The target is an HPr family phosphocarrier protein from Paenibacillaceae, possibly a single domain of it: MQKTYQVMSMSGIHARPAQKIAEVAQKYAEEVHLVKGGQMYNAKSLLMILSMGVRYKEEITVIATGEGSELIINEIGNLLCNK

The starting binder is a nanobody, numbered sequentially along its chain: QVQLQESGGGLVQTGGSLRLSCKASGRTSGIELLAWSRQAPGKQREFVASIYVGDDDTYYSGSVKGRFTVSRDNAKETVYLQMNDLKPEDSAVYYCAAVDDYYDDGEPELKLYWGRGTQVTVSS

Predicted complex (target, then binder):
């Protein structure tokens, strides 16, 4: 399952928001990935999230599989949308 | 720029412990986050642990949580990785990383610095 979100943080994804995303992703046993520009990044890895260089208004796709994937995607999507 | 130098690697038996150190030098005032990653032969580098400079908030990969502890000594500009209950799967080159997350000329810019690594070998 996947959904695409527009990042609404004016300063993009910095270390604090990136850690929150990684913490949410780690709570679930399933794989969780972020996609930017056709590249996949492990959402459980703080350093991979930071390496994406996500800016304001960029579109990021969240991909998760398995049971509870819709909930994982929605939680991470809320973090991307500045809430 | 920032230079990172790891130390404390070595050979240890399964169930044993090691403490890694990473000393940061150079323009360290902008560093927001210090981290450890590791790379085993034939595998990709994987995240291990991180600590924030401001409040010492920590984050661990699931594979090391409960066994490894990251900490730092601000006066020595040093980050540590205490590794307990070591397993053969923990054998790798361990790399220190520093994140300088700043805004340059209307564009957010992240600088990620890496050390040269230190070898940890866990024998069965």
């Amino acid at each position: 399952m996947q959904k695409t979100y527009q990042v609404m943080s004016m300063s993009g994804i910095h270390a604090r928001p990136a850690q929150k995303i990684a913490e949410v992703a780690q709570k679930y046993a399933e794989e969780v990935h972020l996609v930017k520009g056709g590249q996949m990044y492990n959402a459980k890895s703080l350093l991979m999230i930071l390496s994406m260089g996500v800016r304001y208004k960029e579109e990021i796709t969240v991909i998760a599989t398995g049971e509870g994937s819709e909930l994982i995607i929605n939680e991470i999507g809320n973090l991307l949308c500045n809430k | 720029q920032v230079q990172l130098q790891e130390s404390g690697g070595g050979l240890v038996q399964t169930g044993g412990s090691l403490r890694l150190s990473c000393k940061a030098s150079g323009r360290t005032s902008g560093i927001e986050l210090l981290a450890w990653s590791r790379q085993a032969p034939g595998k990709q580098r994987e995240f291990v642990a991180s600590i924030y400079v401001g409040d010492d908030d920590t984050y661990y990969s699931g594979s090391v949580k409960g066994r490894f502890t990251v900490s730092r000594d601000n006066a020595k500009e040093t980050v540590y990785l205490q590794m307990n209950d070591l397993k053969p799967e923990d054998s790798a080159v361990y790399y220190c990383a520093a994140v300088d997350d700043y805004y340059d000329d209307g564009e957010p810019e992240l600088k990620l610095y890496w050390g040269r690594g230190t070898q940890v070998t866990v024998s069965s």

All structures and outcomes are computed rather than measured, with each effect resting on an assessment of the predicted interface.

## Trial 1

The binder receives Leu33Glu, Tyr52Leu and Asp57Glu. Leu33 rests against target Leu46, and Tyr52 against target Arg16. Asp57 forms a salt bridge with target Arg16, hydrogen-bonds to Gln19 and lies near the like-charged Glu23.

Carrying these changes, the binder is predicted to attach far less firmly. No reliable pose emerges. A charge beside the nonpolar target Leu46 is one plausible cause.

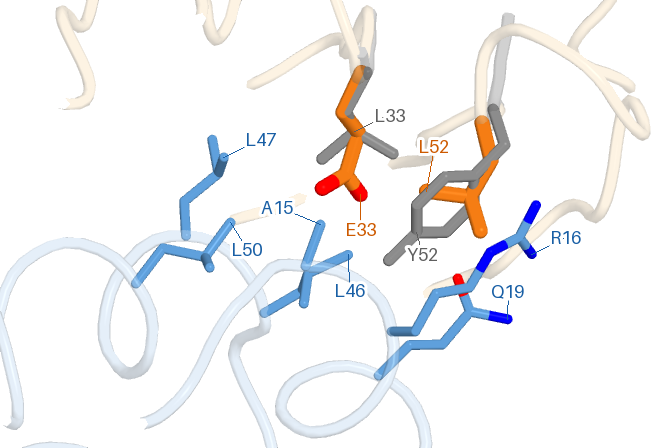
Leu33Glu and Tyr52Leu are laid onto the earlier pose near target Arg16 and Leu46, with old side chains gray, new ones orange and target residues blue. Here and below, any dashes link polar atoms that lie close in one sampled model; the text goes by what most predictions agree on, which may be fewer bonds.

## Trial 2

The changes are Ser50Val, Asp55Tyr and Leu112Val. Binder Ser50 and Leu112 graze target Leu46 and Leu47, respectively, while Asp55 pairs with target Arg16.

Where these changes are made, predicted affinity falls sharply. The binder cannot be placed with confidence, and the loss of an acidic partner for target Arg16 may contribute.

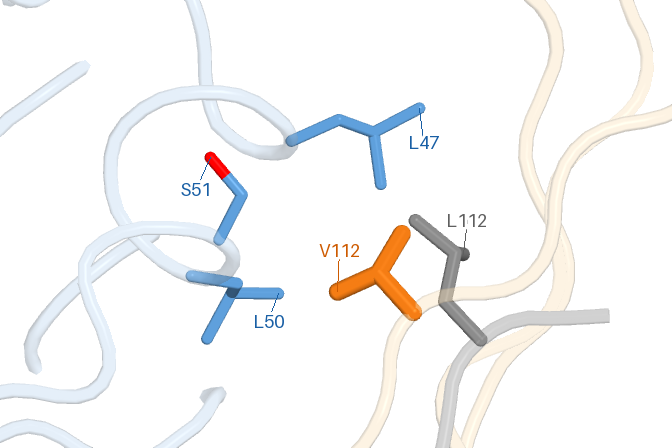
Leu112Val is shown with target Leu47, Leu50 and Ser51.

## Trial 3

This trial combines Tyr52Glu, Asp57Trp, Asp101Ser and Leu110Gly. Binder Tyr52 and Asp57 both meet target Arg16. In CDR3, Asp101 hydrogen-bonds to target His14 and the Ala15 backbone, and Leu110 leans on target Leu50.

If all four are made, modelled binding goes down steeply. No dependable pose results, perhaps because polar and nonpolar contacts are stripped from two loops at once.

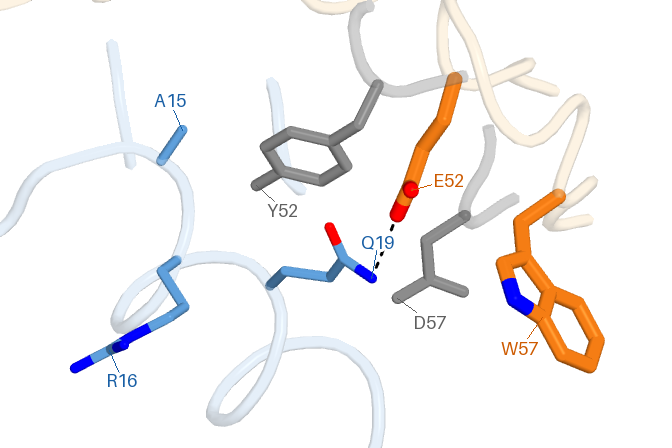
Tyr52Glu and Asp57Trp are shown with target Ala15, Arg16 and Gln19.

## Trial 4

The binder takes Asp57Gly, Ala97Asp, Asp101Ile and Pro108Lys. Asp57 and Asp101 engage target Arg16 and His14, respectively. Ala97 brushes target Leu47, and Pro108 skims target Ser11, His14 and Arg55.

The set is predicted to be a large setback, and its contacts are uncertain. Removing two interacting aspartates while putting another beside a target leucine could account for this.

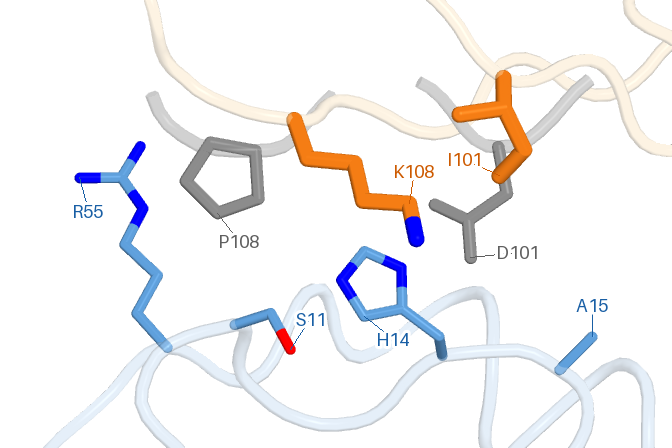
Pro108Lys and Asp101Ile are laid onto the earlier pose near target Ser11, His14, Ala15 and Arg55.

## Trial 5

The changes are Asp57Leu, Asp101Glu, Pro108Asn and Leu110Tyr. Binder Asp57 bonds to target Arg16 and Gln19, and Asp101 to target His14 and Ala15. Pro108 makes only glancing contacts, and Leu110 covers target Leu50.

With these changes, the binder is expected to attach less firmly. Glu101 keeps the aspartate's bonds, and Tyr110 meets target His14 and hydrogen-bonds to the Leu50 backbone. However, Leu57 only grazes target Arg16, Asn108 has no stable partner, and binder Tyr59 loses target Lys44 and Leu46. These losses appear to outweigh the gains, which include a salt bridge from binder Glu32 to target Arg16.

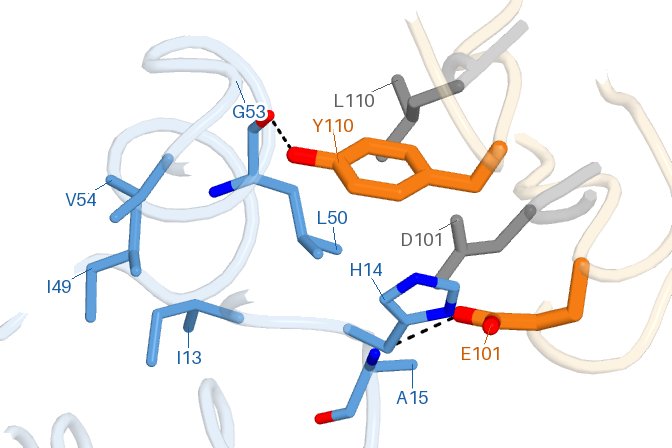
Leu110Tyr and Asp101Glu are shown with target His14, Ala15 and Leu50.

## Trial 6

This trial makes Ser50Arg, Tyr59His and Leu112Ile. Binder Ser50 and Leu112 lightly touch target Leu46 and Leu47. Tyr59 lies against target Gln19, Ala22, Glu23, Gln26 and Leu46, hydrogen-bonding to Gln26 and the backbones of Ala22 and Lys44.

Where the three are made, computed affinity drops greatly, and no trustworthy pose remains. Histidine probably cannot span the tyrosine's contacts, and arginine may crowd target Leu46.

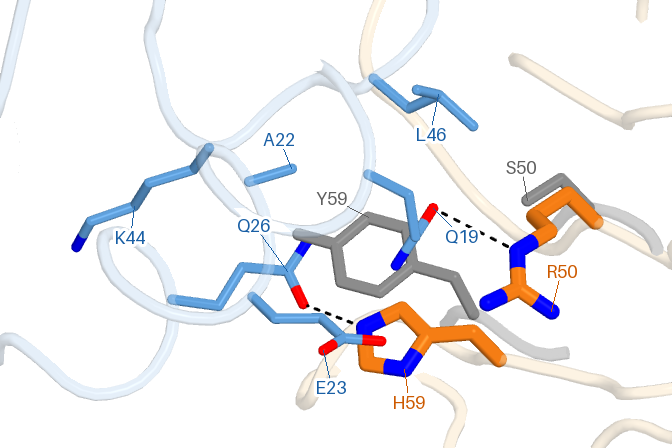
Tyr59His and Ser50Arg are shown with target Gln19, Ala22, Gln26, Lys44 and Leu46.

## Trial 7

Glu107Asp shortens a CDR3 side chain that forms a salt bridge with target Arg55.

If this change is made, predicted binding stays about level. Asp107 has no lasting contact, which suggests that the bridge contributes little. The starting design remains the running best.

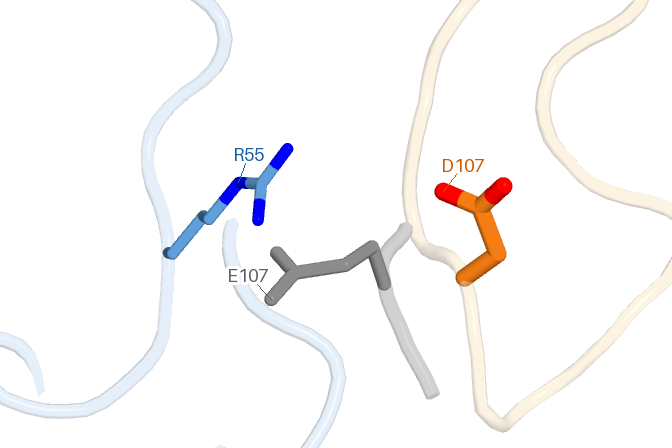
Glu107Asp is shown with target Arg55.

## Trial 8

The changes are Leu33Phe, Ser50Tyr and Tyr52Arg. Binder Leu33 and, more lightly, Ser50 touch target Leu46, while Tyr52 rests on target Arg16.

The combination is likely a major setback, with no convincing pose predicted. Two added rings may overfill the space around target Leu46, and the new arginine may repel target Arg16.

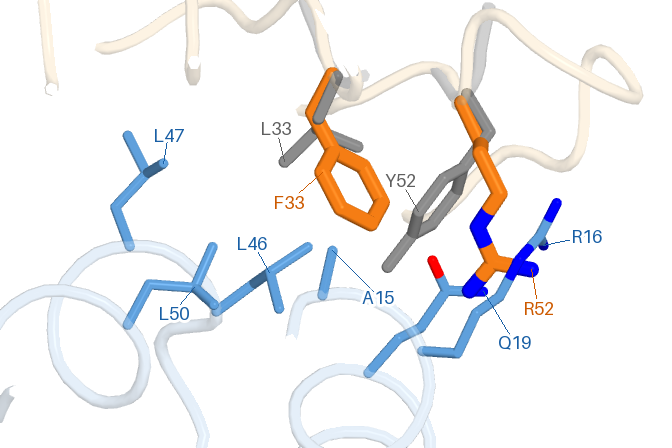
Leu33Phe and Tyr52Arg are laid onto the earlier pose near target Arg16 and Leu46.

## Trial 9

The binder receives Tyr52Phe, Tyr59Arg and Leu112Phe. Tyr52 meets target Arg16, Tyr59 spans the target helix from Gln19 to Gln26, and Leu112 brushes target Leu47.

Carrying all three, the binder is predicted to hold far less firmly. Its placement is unresolved. Losing the many contacts of Tyr59 is a reasonable explanation, though that change is not isolated.

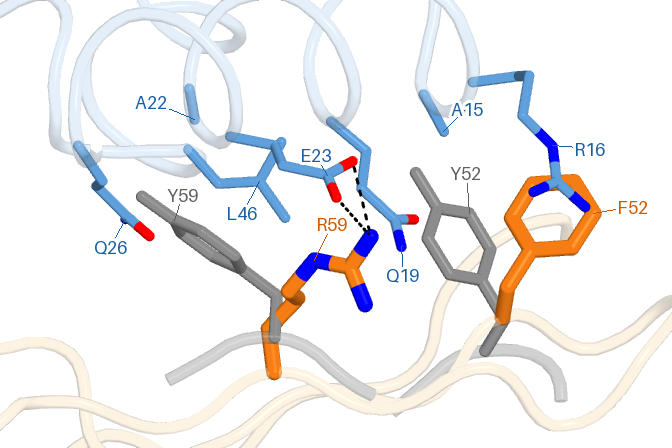
Tyr59Arg and Tyr52Phe are shown with target Arg16, Gln19, Ala22, Glu23 and Gln26.

## Trial 10

Leu112Ile alters a CDR3 residue that only just reaches target Leu47.

Where this change is made alone, predicted affinity climbs, and the variant becomes the running best. Ile112 settles against target Ser51, so branching nearer the backbone may fit this surface better. The loss in trial 6, which includes this change, therefore probably stems from its companions.

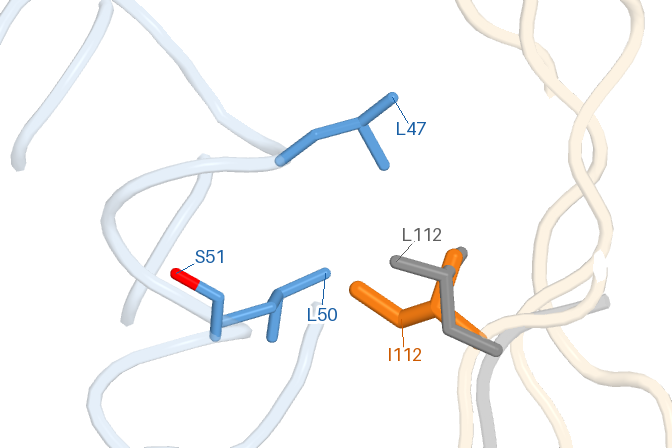
Leu112Ile is shown with target Leu47, Leu50 and Ser51.

## Trial 11

The changes are Tyr52Met, Leu110Pro and Lys111Ile. In the running best, Tyr52 lies against target Ala15, Arg16 and Gln19 and hydrogen-bonds to the backbones of the first two. Binder Leu110 touches target Leu50, and Lys111 has no consistent contact.

If these are made, modelled binding goes up greatly, and all three are carried forward. Met52 touches the same three target residues without the hydrogen bonds, Pro110 meets target Gly53, and Ile111 remains unengaged. Flexible methionine may fit better than a rigid ring, and proline may steady CDR3, but this trial cannot separate their effects.

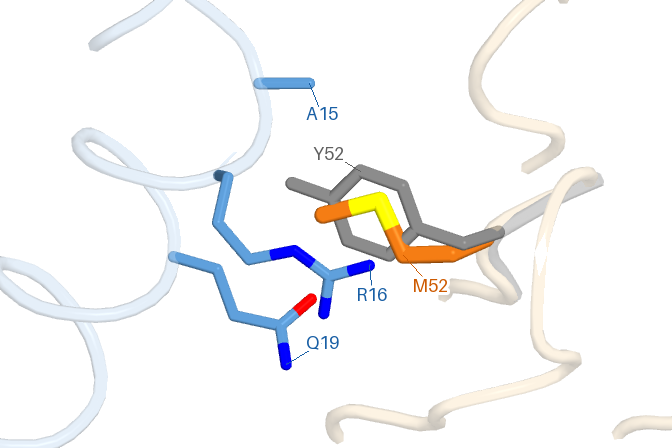
Tyr52Met is shown with target Ala15, Arg16 and Gln19.

## Trial 12

This trial combines Gly30Asp, Gly54Asp and Glu109Leu. Neither binder glycine has a stable contact, and Glu109 grazes target Arg55.

The set is predicted to be a wash and is not kept. Asp54 forms a salt bridge with target Arg16, Asp30 stays free, and Leu109 still only grazes target Arg55. CDR3 also gains contacts with target His14 and Leu50. These added contacts do not explain the flat result.

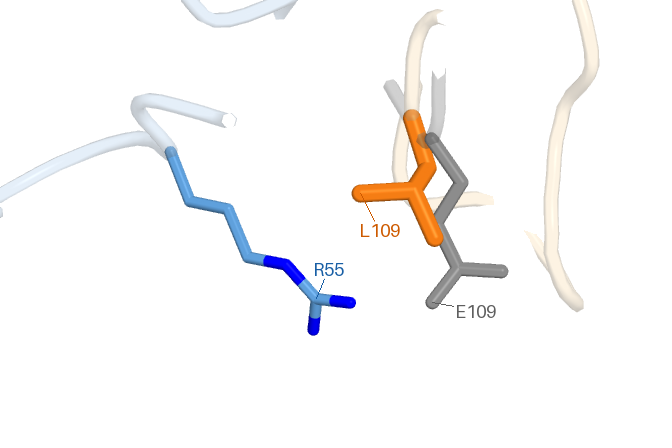
Glu109Leu is shown with target Arg55.

## Trial 13

The binder takes Asp57Thr, Ala97Leu, Tyr103Lys and Ile112Trp. Asp57 bonds to target Arg16 and Gln19, Ala97 brushes target Leu47, Tyr103 rests on target His14, and Ile112 on target Ser51.

So changed, the binder is expected to attach less firmly. Thr57 keeps the hydrogen bond but not the salt bridge, and Lys103 makes only faint contacts. Leu97 and Trp112 both press on target Leu47, while binder Ala35 and Trp114 lose it, suggesting that added bulk displaces existing packing.

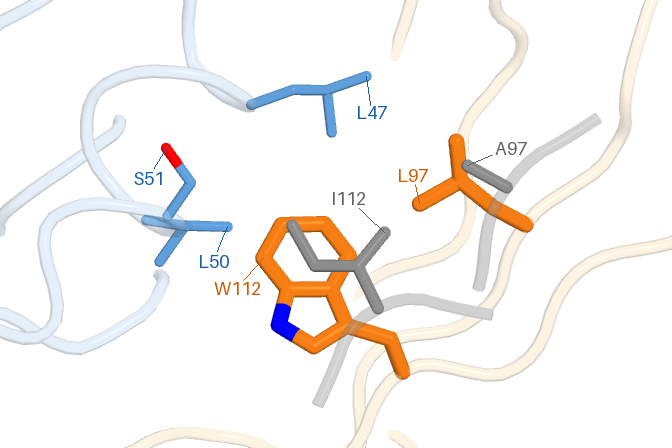
Ile112Trp and Ala97Leu are shown with target Leu47, Leu50 and Ser51.

## Trial 14

The changes are Gly54Asp, Glu107Asp, Pro108Leu and Glu109Leu. Binder Gly54 has no regular partner, Glu107 now skims target Arg55 and Tyr56, Pro108 rests on target Ser11, and Glu109 grazes target Arg55.

Where the four are made, predicted affinity rises, giving a new running best. Asp54 pairs with target Arg16. Binder Asp107 and Asp104 form salt bridges with target Arg55, with Leu109 lying alongside it. Target His14 gains hydrogen bonds from binder Asp101 and the Leu108 backbone, plus contact with Pro110. Since the other three changes appear in neutral trials, Pro108Leu or the combination may be reshaping CDR3 favorably.

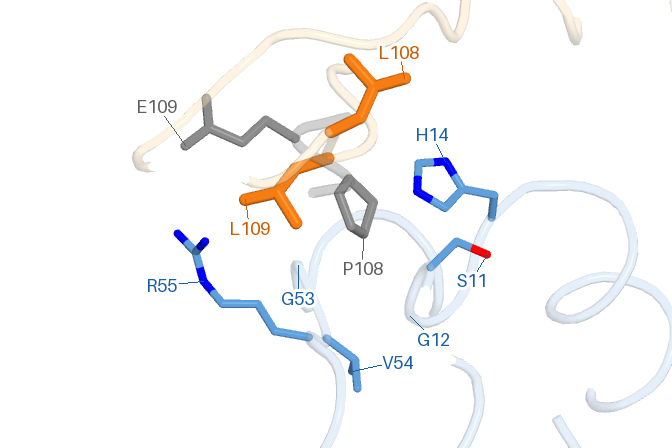
Pro108Leu and Glu109Leu are shown with target Ser11, His14 and Arg55.

## Trial 15

This trial makes Asp54Asn, Asp55Ser, Tyr59Gly and Pro110Asp. Both binder aspartates pair with target Arg16, Tyr59 spans target Gln19 to Gln26, and Pro110 touches target His14 and Leu50.

If these are made, computed binding goes down sharply, leaving no credible pose. The likely reason is the joint removal of two salt bridges and a well-connected ring, with a charge added near target Leu50.

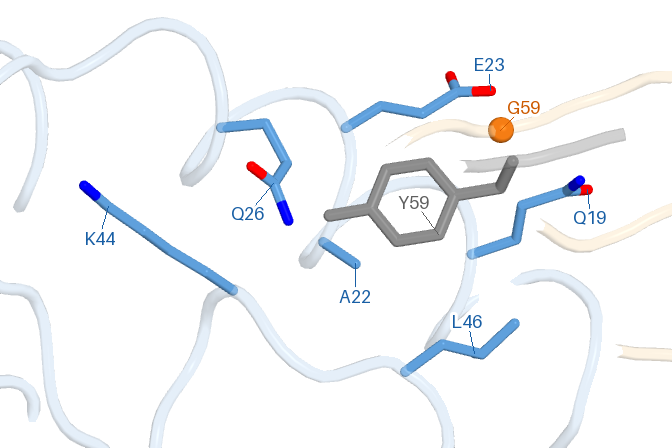
Tyr59Gly is shown with target Gln19, Ala22, Gln26, Lys44 and Leu46.

## Trial 16

Asp107Val replaces a binder residue that forms a salt bridge with target Arg55.

The change is predicted to be about neutral and is not retained. Val107 only brushes target Arg55, while binder Leu109 gains contact with target Gly53. As in trial 7, this bridge seems dispensable, here perhaps because binder Asp104 supplies another.

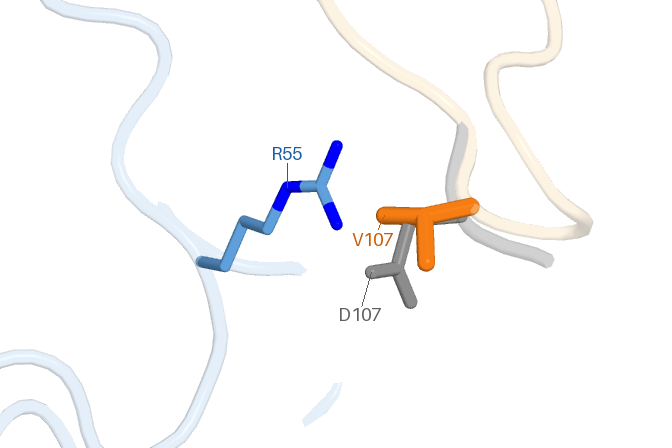
Asp107Val is shown with target Arg55.

## Trial 17

The changes are Asp55Arg, Tyr59His and Leu108Tyr. Binder Asp55 pairs with target Arg16, Tyr59 reaches across the target helix to Lys44 and Leu46, and the Leu108 backbone bonds to target His14.

Carrying these, the binder is predicted to attach much less firmly. Arg55 of the binder finds no partner, possibly because target Arg16 repels it. His59 still lies on the helix but lacks the tyrosine's hydrogen bonds and its contact with target Leu46. Tyr108 meets target Ile13, His14 and Gly53, while binder Asp104 and Leu109 lose target Arg55. New backbone hydrogen bonds elsewhere apparently do not compensate.

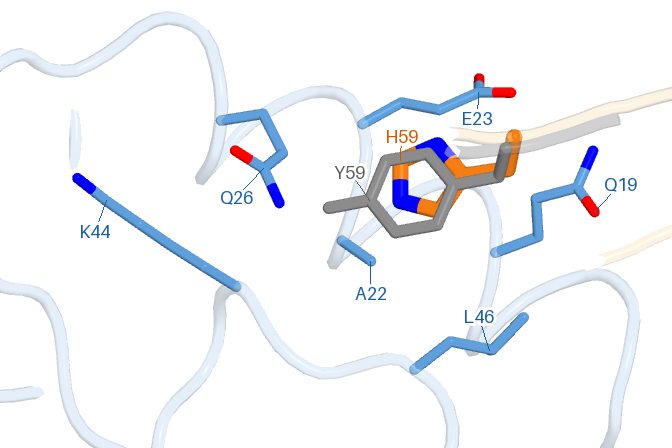
Tyr59His is shown with target Gln19, Ala22, Glu23, Gln26, Lys44 and Leu46.

## Trial 18

Met52Tyr restores the original binder residue where methionine touches target Ala15, Arg16 and Gln19.

Where this change is made, predicted affinity falls steeply. Tyr52 keeps those neighbors and regains its hydrogen bonds to the target backbone, while binder Pro110 loses target His14. The contacts alone do not explain so large a drop, but this single change supports a substantial role for Met52 in the gain of trial 11.

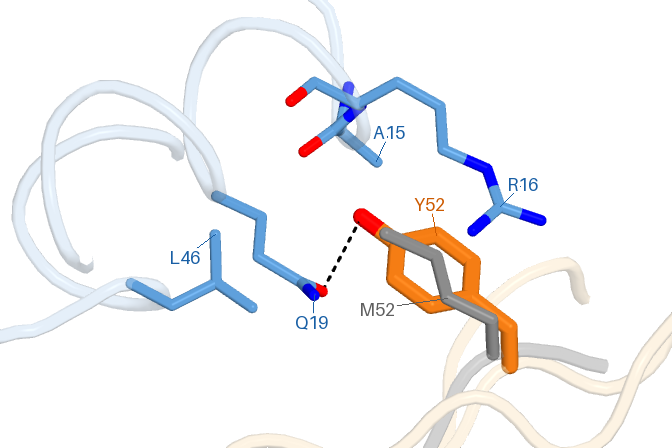
Met52Tyr is shown with target Ala15, Arg16, Gln19 and Leu46.

## The resulting design

The overall best comes from trial 14 and carries Tyr52Met, Gly54Asp, Glu107Asp, Pro108Leu, Glu109Leu, Leu110Pro, Lys111Ile and Leu112Ile. It has a confidently modelled interface and is predicted to bind far better than the starting design.

Its sequence is: QVQLQESGGGLVQTGGSLRLSCKASGRTSGIELLAWSRQAPGKQREFVASIMVDDDDTYYSGSVKGRFTVSRDNAKETVYLQMNDLKPEDSAVYYCAAVDDYYDDGDLLPIIYWGRGTQVTVSS

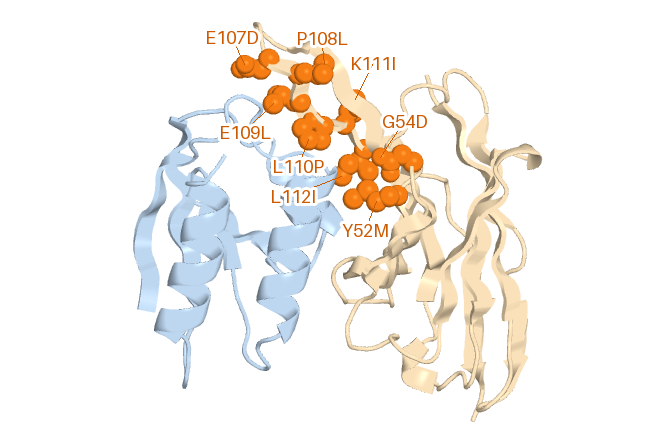
The final complex has the target in pale blue and the binder in pale orange, with side chains that differ from the start as orange spheres.

## What the predictions favor

The clearest preferences, each supported by a single change, are methionine over tyrosine at binder position 52, facing target Ala15, Arg16 and Gln19, and isoleucine over leucine at 112, beside target Leu47 and Ser51.

The remaining preferences are inferred from combined changes and modelled contacts. The predictions favor aspartates at binder positions 55 and 57 around target Arg16, with room for another at 54, and tyrosine at 59 for both packing and hydrogen bonding. Target Leu46, Leu47 and Leu50 suit a nonpolar surface, supplied by binder Leu33, Ala35, Phe47, Val99, Pro110 and Trp114. In CDR3, Asp101 and the Leu108 backbone hydrogen-bond to target His14, while Asp104 and Leu109 engage target Arg55. Binder position 107 tolerates losing its charge.

The predictions argue against replacing binder Tyr59, removing acids or adding positive charge near target Arg16, and placing charged or much bulkier side chains against the target's leucines.